# Editing a minibinder against a Porphyromonas pyrophosphokinase

Target sequence: MRERVYIALGSNIGNRASILAQAVGLLSERVGVVTVESKVVETEPVGFVSEHPFLNQVVAVDTELSPLEVLETTQNIERELGRWRKSVDGVYLDRTCDLDIILYGDRIMEEAFLTIPHKLFRERKFVLEPLAEIAPEVIDPVTGKRINELLWDVL

Starting binder sequence: GIFRDDKGNIYTVVLIVANGKYKVLVEKEDEEGNVYEKSKEITEEQYDKLDKFIKKNKNKSLSDIDEEEIPDEIKELFKEFQ

Modelled complex:
Amino acid sequence: MRERVYIALGSNIGNRASILAQAVGLLSERVGVVTVESKVVETEPVGFVSEHPFLNQVVAVDTELSPLEVLETTQNIERELGRWRKSVDGVYLDRTCDLDIILYGDRIMEEAFLTIPHKLFRERKFVLEPLAEIAPEVIDPVTGKRINELLWDVL
Amino acid sequence: GIFRDDKGNIYTVVLIVANGKYKVLVEKEDEEGNVYEKSKEITEEQYDKLDKFIKKNKNKSLSDIDEEEIPDEIKELFKEFQ
């Protein structure tokens, strides 16, 4: 049985654009059918002047994998894409790839290693903006609010 | 979209929204693993045009894309890496 999972992607170090593009490709190969991709947003790190800006995106994936199988798969993708790469100045840089499960259908799960919906997404504008673009009317099963209402609350 | 040339360079073209503005970003990775990044602010109309181009040419080699079809905004950024 297929479920719609919303996955947030983030990268802020090295070849950020390539990391996001590769991550979406791997999600489509290993997790399921990527049906919608949000626009990519660039955001400044909160409280840090010297860090690189983040590129953030949310995708909708129709999957036959269980929530735990999605988690395991996204963790493997993060590790694969997080390897160091040589930069233009010859210094090797870590690749940072963050993949977070935001919503898995209308499920509510609270386990030691997996909380669905994501514990912190309601406070994260860089998740809510792209999520509201592609799924404004989806209901957060914990609060009963639509995603666009959650975005409004943090604006 | 990821594009490859015949010299082993990988170009990743991404369209970005930042603070209500639109940008096109190109990352170039050469065969030695060096990464270069250039970006350019674009209009919303240019964003839509570039988005259609990237989607149409997903997974194509640069040699498979007619040079006339490549938007000027992307060509200009490719030249900045020369």
């Amino acid at each position: 049985m297929r479920e719609r999972v919303y996955i947030a992607l983030g990268s802020n170090i090295g070849n950020r654009a390539s990391i996001l593009a590769q991550a979406v490709g791997l999600l489509s190969e290993r997790v399921g059918v990527v049906t919608v991709e949000s626009k990519v947003v660039e955001t400044e790190p909160v409280g840090f002047v010297s860090e690189h800006p983040f590129l953030n995106q949310v995708v909708a994936v129709d999957t036959e994998l269980s929530p735990l199988e999605v988690l395991e798969t996204t963790q493997n993708i993060e590790r694969e894409l997080g390897r160091w790469r040589k930069s233009v100045d010859g210094v090797y840089l870590d690749r940072t790839c963050d993949l977070d499960i935001i919503l898995y259908g209308d499920r509510i799960m609270e386990e030691a290693f997996l909380t669905i919906p994501h514990k912190l997404f309601r406070e994260r504008k860089f998740v809510l903006e792209p999520l509201a673009e592609i799924a404004p009317e989806v209901i957060d099963p914990v609060t009963g609010k639509r995603i666009n209402e959650l975005l409004w609350d943090v604006l | 979209g990821i594009f490859r040339d015949d010299k082993g360079n990988i170009y990743t073209v991404v369209l970005i929204v930042a603070n209500g503005k639109y940008k096109v970003l190109v990352e170039k990775e050469d065969e030695e693993g060096n990464v270069y990044e250039k970006s350019k602010e674009i209009t919303e109309e240019q964003y839509d045009k570039l988005d259609k181009f990237i989607k149409k040419n997903k997974n194509k080699s640069l040699s498979d894309i007619d040079e006339e079809e490549i938007p000027d905004e992307i060509k200009e950024l490719f030249k900045e890496f020369q």

The target is 2-amino-4-hydroxy-6-hydroxymethyldihydropteridine pyrophosphokinase from Porphyromonas, and the minibinder has 82 residues. All structures and outcomes described here are computed rather than measured.

The site spans a strand edge and the start of a helix. On binder strand 2, V17 makes backbone hydrogen bonds with target V40 and E42, while T12, V14 and I16 rest against the target surface. On binder strand 3, E27 hydrogen-bonds to the backbone of target R16, A17 and S18, where the helix begins. Binder E37 and E29 form salt bridges with target R16 and R85, respectively.

## A18Y/E37T

The A18Y/E37T variant scores below the starting design and is dropped. On binder strand 2, alanine only grazes target E42, whereas tyrosine lies against E42 and E44 and hydrogen-bonds to the latter. On binder strand 4, threonine gives up the salt bridge to target R16. The lost charge pair may outweigh the new contacts, although the two edits are not separated.

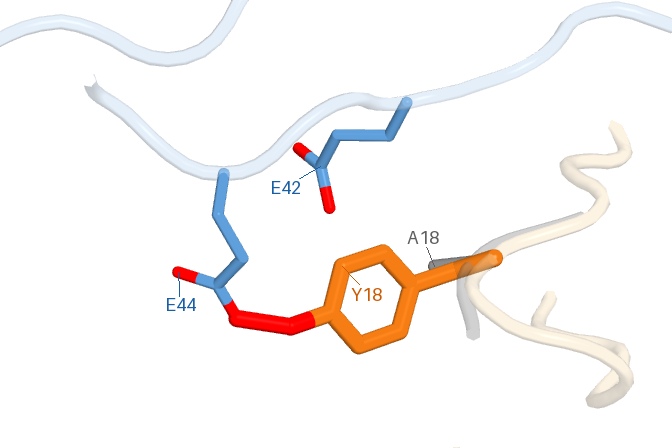
Binder edit A18Y near target E42 and E44, with the old side chain in gray, the new one in orange and target residues in blue. Only one of the repeated predictions is pictured each time, with dashes for its possible hydrogen bonds; the text follows the consensus of the predictions, so the two can differ.

## V17E/N19D

V17E/N19D is predicted to weaken binding relative to the start. Binder E17 forms a salt bridge with target K39, where valine offered nonpolar contact, and keeps the backbone hydrogen bond to target V40 but loses the one to E42. Binder loop position 19 has no lasting contact in either form. The added charge pair may be a poor exchange for complete strand pairing.

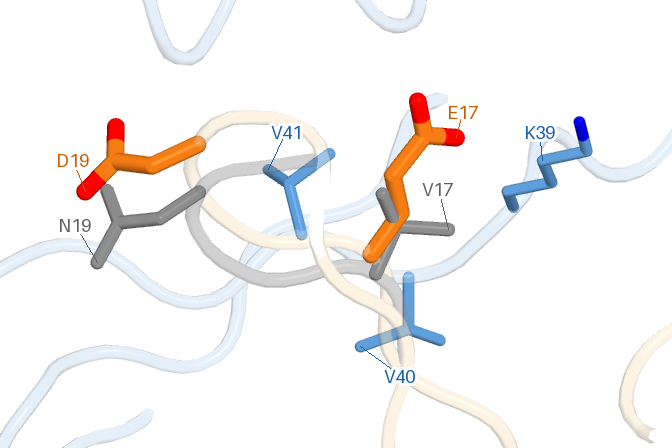
Binder edits V17E/N19D with target K39, V40 and V41.

## V17E/E27Q

With V17E/E27Q, the design scores far below the start. The binder cannot be placed reliably, so its new contacts are unknown. Backbone NH groups in the first turn of a helix lack partners within it, making target R16 to S18 a natural site for the carboxylate of binder E27. Neutral glutamine plausibly caps this helix less well, though V17E may share the cost.

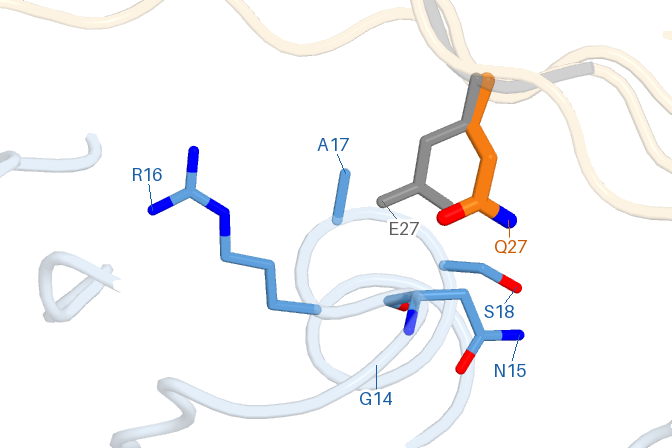
Binder edit E27Q beside target residues G14 to S18.

## V17T/A18D

The pair V17T/A18D is predicted to destabilize the complex compared with the start. Threonine, branched like valine, preserves the contact of binder position 17 with target K39 and its backbone bonds to V40 and E42. Binder D18, however, puts a negative charge close to target E42, which alanine hardly reached. Repulsion between the acids is the likelier cause.

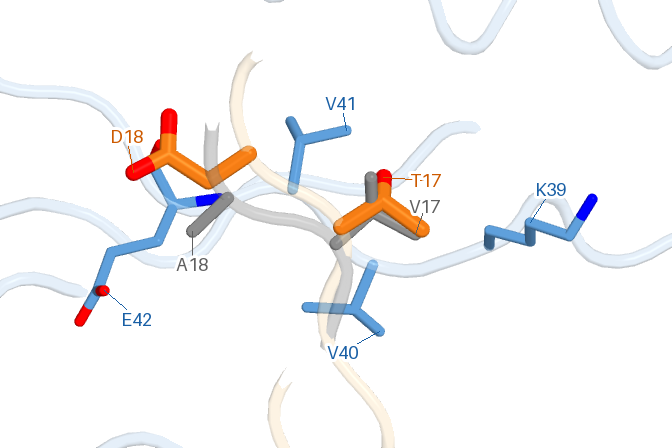
Binder edits V17T/A18D along target residues K39 to E42.

## V17N/E27N

V17N/E27N is predicted to weaken binding greatly, and the starting design stays. No dependable arrangement of the complex emerges. Asparagine favors strands less than valine does, and at binder position 27 it lacks both the reach and the charge of glutamate. Pairing with the target strand, capping of the target helix, or both may suffer.

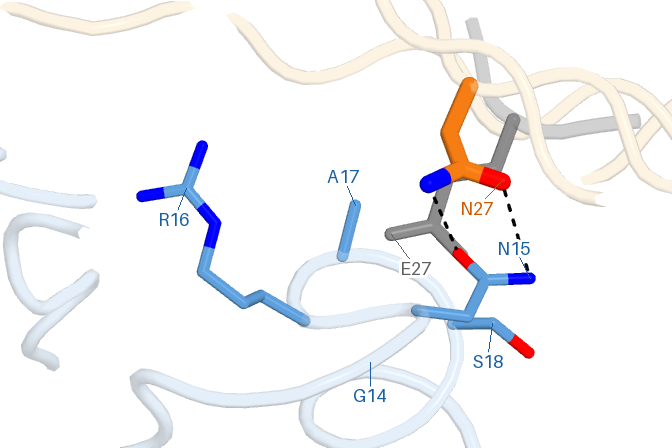
Binder edit E27N with target G14, N15, R16, A17 and S18.

## I2R/E37R

The I2R/E37R variant scores far below the start. Originally, I2 on binder strand 1 rests on target A21, and binder E37 pairs with target R16. The edited complex is too uncertain to read contacts from. Arginine at binder position 37 could repel target R16, while at position 2 it would bring a long, charged side chain to a small nonpolar contact.

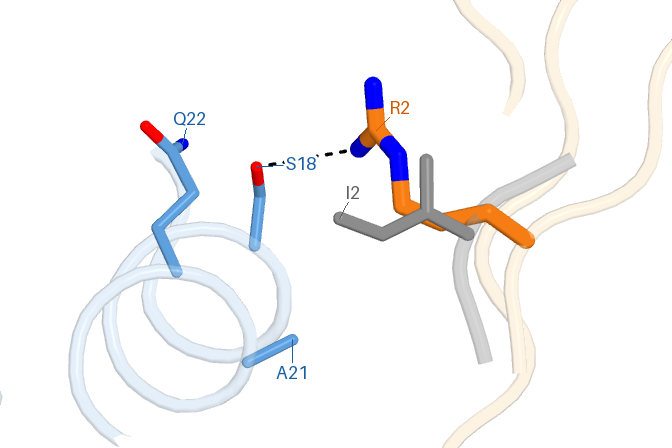
Binder edit I2R near target S18, A21 and Q22.

## L15G/E27L

Together, L15G/E27L are predicted to destabilize the starting complex severely. The binder has no trustworthy placement. A leucine side chain cannot accept the hydrogen bonds that binder E27 receives from the target helix. Binder L15 only brushes target V40, but glycine could loosen strand 2, so either edit may contribute.

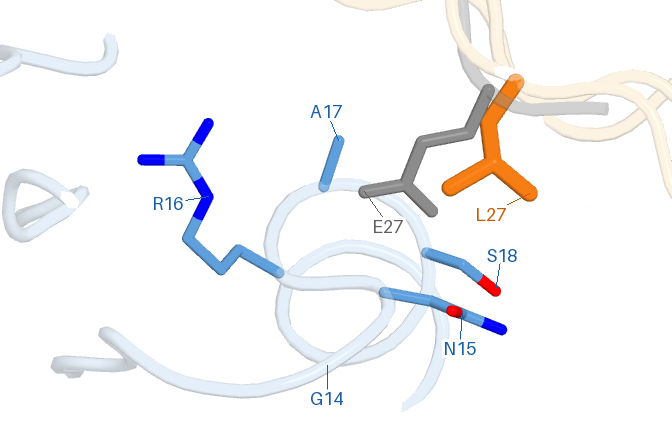
Binder edit E27L next to target residues G14 to S18.

## A18Y/Y36I

A18Y/Y36I scores about level with the start, which remains the best design so far. Binder Y18 makes fuller contact with target E42 than alanine does, this time without a hydrogen bond to target E44. Position 36, on binder strand 4, has no persistent target contact before or after. Since tyrosine is tolerated here, E37T looks the more probable source of the decline in A18Y/E37T.

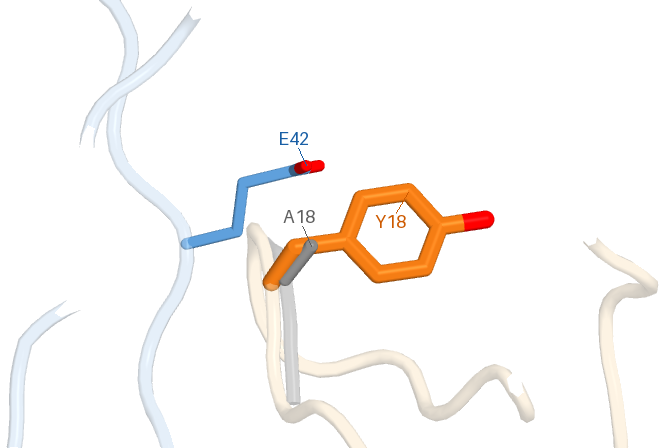
Binder edit A18Y beside target E42.

## L25R/N34K

L25R/N34K is predicted to weaken binding sharply relative to the start. L25, on binder strand 3, lightly touches target R16 and A17, while binder loop residue N34 has no regular partner. The variant gives no reliable bound structure. A bulky cation near target R16 might crowd or repel it, but that is an inference from the old contacts alone.

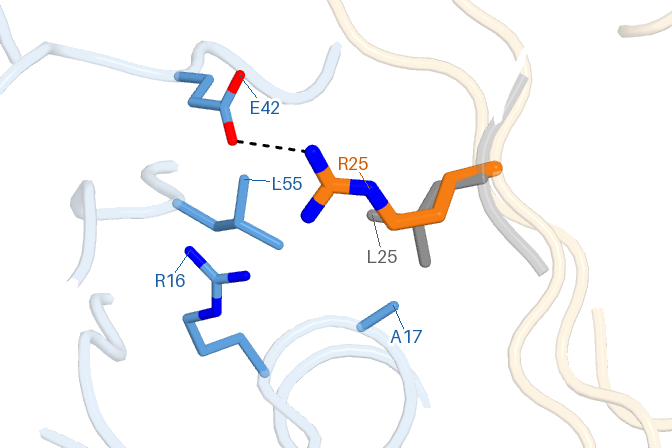
Binder edit L25R among target R16, A17, E42 and L55.

## A18S/N19D

The A18S/N19D variant scores above the start and becomes the best design so far. Where alanine only grazed target E42, binder S18 sits against it and forms a hydrogen bond. Binder D19 comes marginally into contact with the same glutamate, and binder I16 gains contact with target V40. A small hydroxyl donor seems well suited to this carboxylate, although its effect is not isolated from N19D.

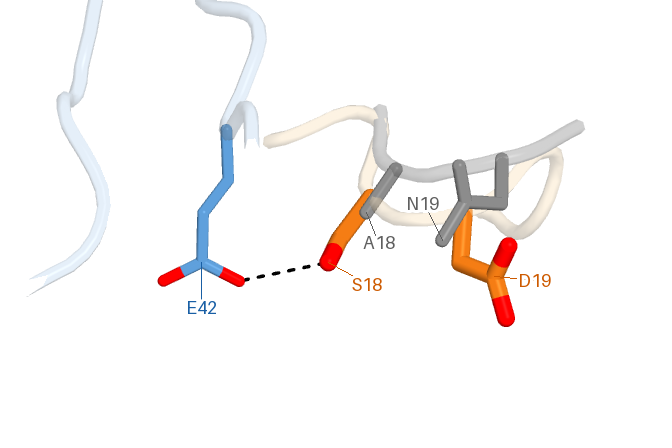
Binder edits A18S/N19D with target E42.

## E37S/D48E

Adding E37S/D48E is predicted to destabilize the complex greatly compared with the A18S/N19D design. Serine at binder position 37 abandons the salt bridge to target R16, and position 48, in binder helix 1, holds no target contact with either acid. A new contact between binder N34 and target V88 does not compensate. The result again suggests that the charge pair with target R16 matters.

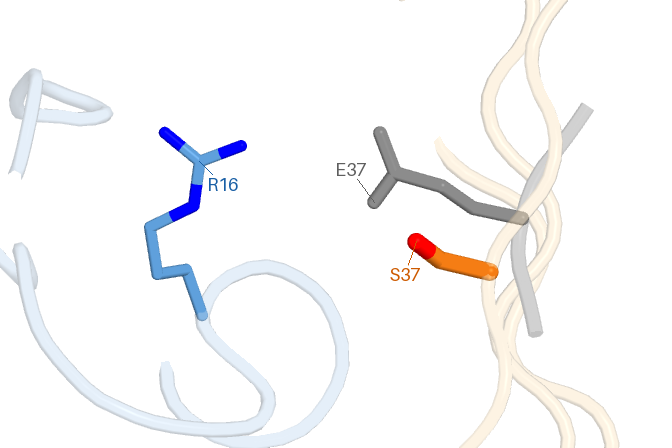
Binder edit E37S near target R16.

## F3Y/L15P

F3Y/L15P is predicted to strengthen binding over the best design so far, and both edits are carried forward. Their own contacts do not explain this: position 3 on binder strand 1 has no sustained contact, and P15, like leucine, only skims target V40. Elsewhere, binder L25 now meets target L55, and binder E29 forms a salt bridge with target R95. Proline usually disrupts strands, but here one or both edits may subtly reposition the binder sheet.

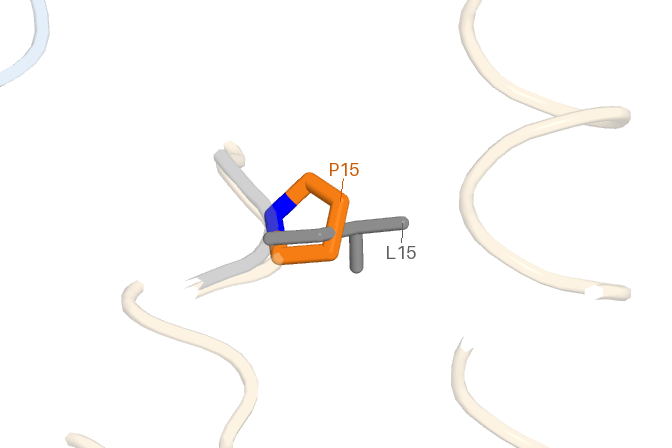
Binder edit L15P, with no target residue near enough to be drawn.

## S18N/E27K

With S18N/E27K, the design scores far below the best design so far. The edits replace the binder serine that bonds to target E42 and the glutamate that caps the target helix, and the resulting binding mode is unresolved. Lysine should be a poor match for backbone NH groups and the positive end of a helix dipole. The share due to S18N is unknown.

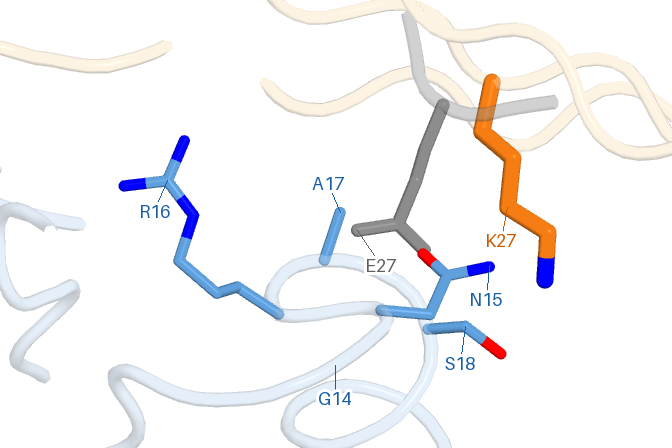
Binder edit E27K alongside target residues G14 to S18.

## Y22D/E37S

Y22D/E37S is predicted to weaken binding and is not kept. Position 22, on binder strand 3, remains at the fringe of target K39. Binder S37 loses the salt bridge to target R16, though it also removes a negative charge near target E42. Binder E27 now pairs with target R16, but loses its packing against target A17 and its bond to the target S18 backbone. Binder T12 gains a hydrogen bond to target N15, while binder I2 leaves target A21. This rearrangement appears to replace the original salt bridge only in part.

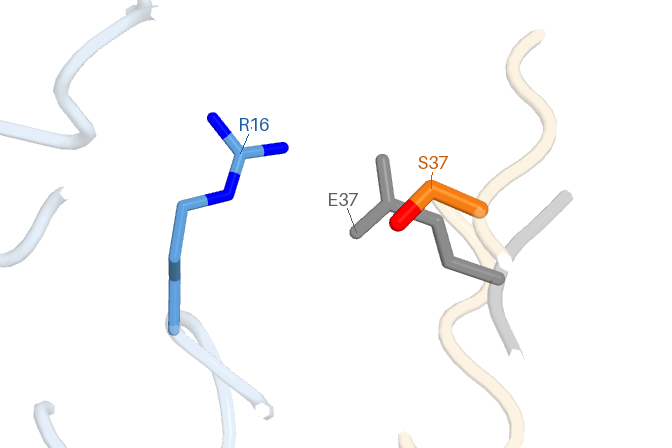
Binder edit E37S shown with target R16.

## T12Y/Y47Q

The T12Y/Y47Q variant scores below the best design so far. Binder T12 fits against target A17 and S18, whereas tyrosine hydrogen-bonds to that serine but no longer contacts A17. In binder helix 1, Q47 retains little of the contact that tyrosine made with target K39. Binder I2, V14 and E29 also lose contacts with target A21, A17 and N15, respectively. The larger ring at position 12 may push the sheet away from the target helix, and reduced cover for target K39 could add to the cost.

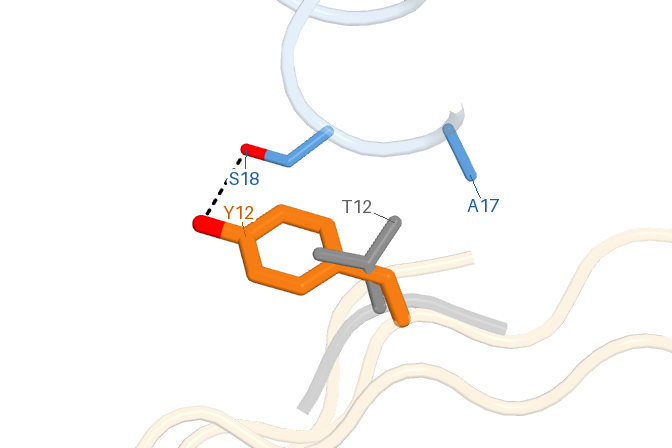
Binder edit T12Y beside target A17 and S18.

## V26I/L50I/F78L

V26I/L50I/F78L is predicted to stabilize the complex relative to the best design so far, and all three edits are kept. They lie in binder strand 3, helix 1 and helix 2, and none makes a consistent target contact before or after. Binder V14 even loses contact with target A17, so the interface does not account for the gain. Altered packing within the binder is one possibility.

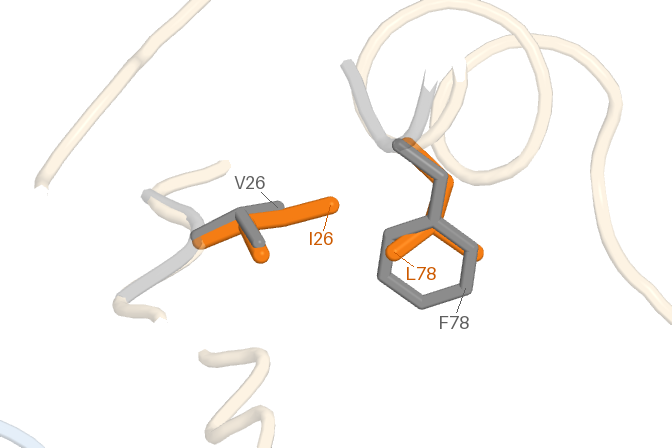
Binder edits V26I/F78L, with no target residue close enough to show.

## The final design

The best design overall carries F3Y/L15P/A18S/N19D/V26I/L50I/F78L. It scores far above the start, and its interface is predicted with confidence.

Final binder sequence: GIYRDDKGNIYTVVPIVSDGKYKVLIEKEDEEGNVYEKSKEITEEQYDKIDKFIKKNKNKSLSDIDEEEIPDEIKELLKEFQ

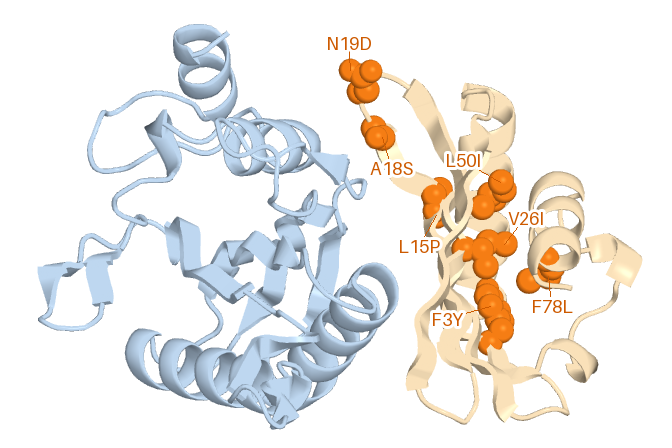
The whole final complex, with the target in pale blue, the binder in pale orange and side chains that differ from the start as orange spheres.

## What this target wants from a binder

At the target helix, the predictions favor two binder glutamates: E27 to cap the backbone of target R16 to S18, and E37 to pair with the R16 side chain. Every variant replacing either scores lower, and far lower whenever E27 is replaced, although each also carries another edit.

Along the target strand, they favor valine at binder position 17, with backbone pairing to target V40 and E42 intact, and a small neutral donor such as serine at position 18, which arrives together with D19. Around these, binder I2, T12, V14, I16, L25 and Y47 supply largely nonpolar contact, and binder E29 pairs with target R95.

The predictions disfavor variants with an acid at binder position 17 or 18, a positive charge at 2, 25, 27 or 37, or a bulky ring at 12, all judged from combined edits. They also reward some edits with little or no target contact, so the fold supporting the interface deserves attention too.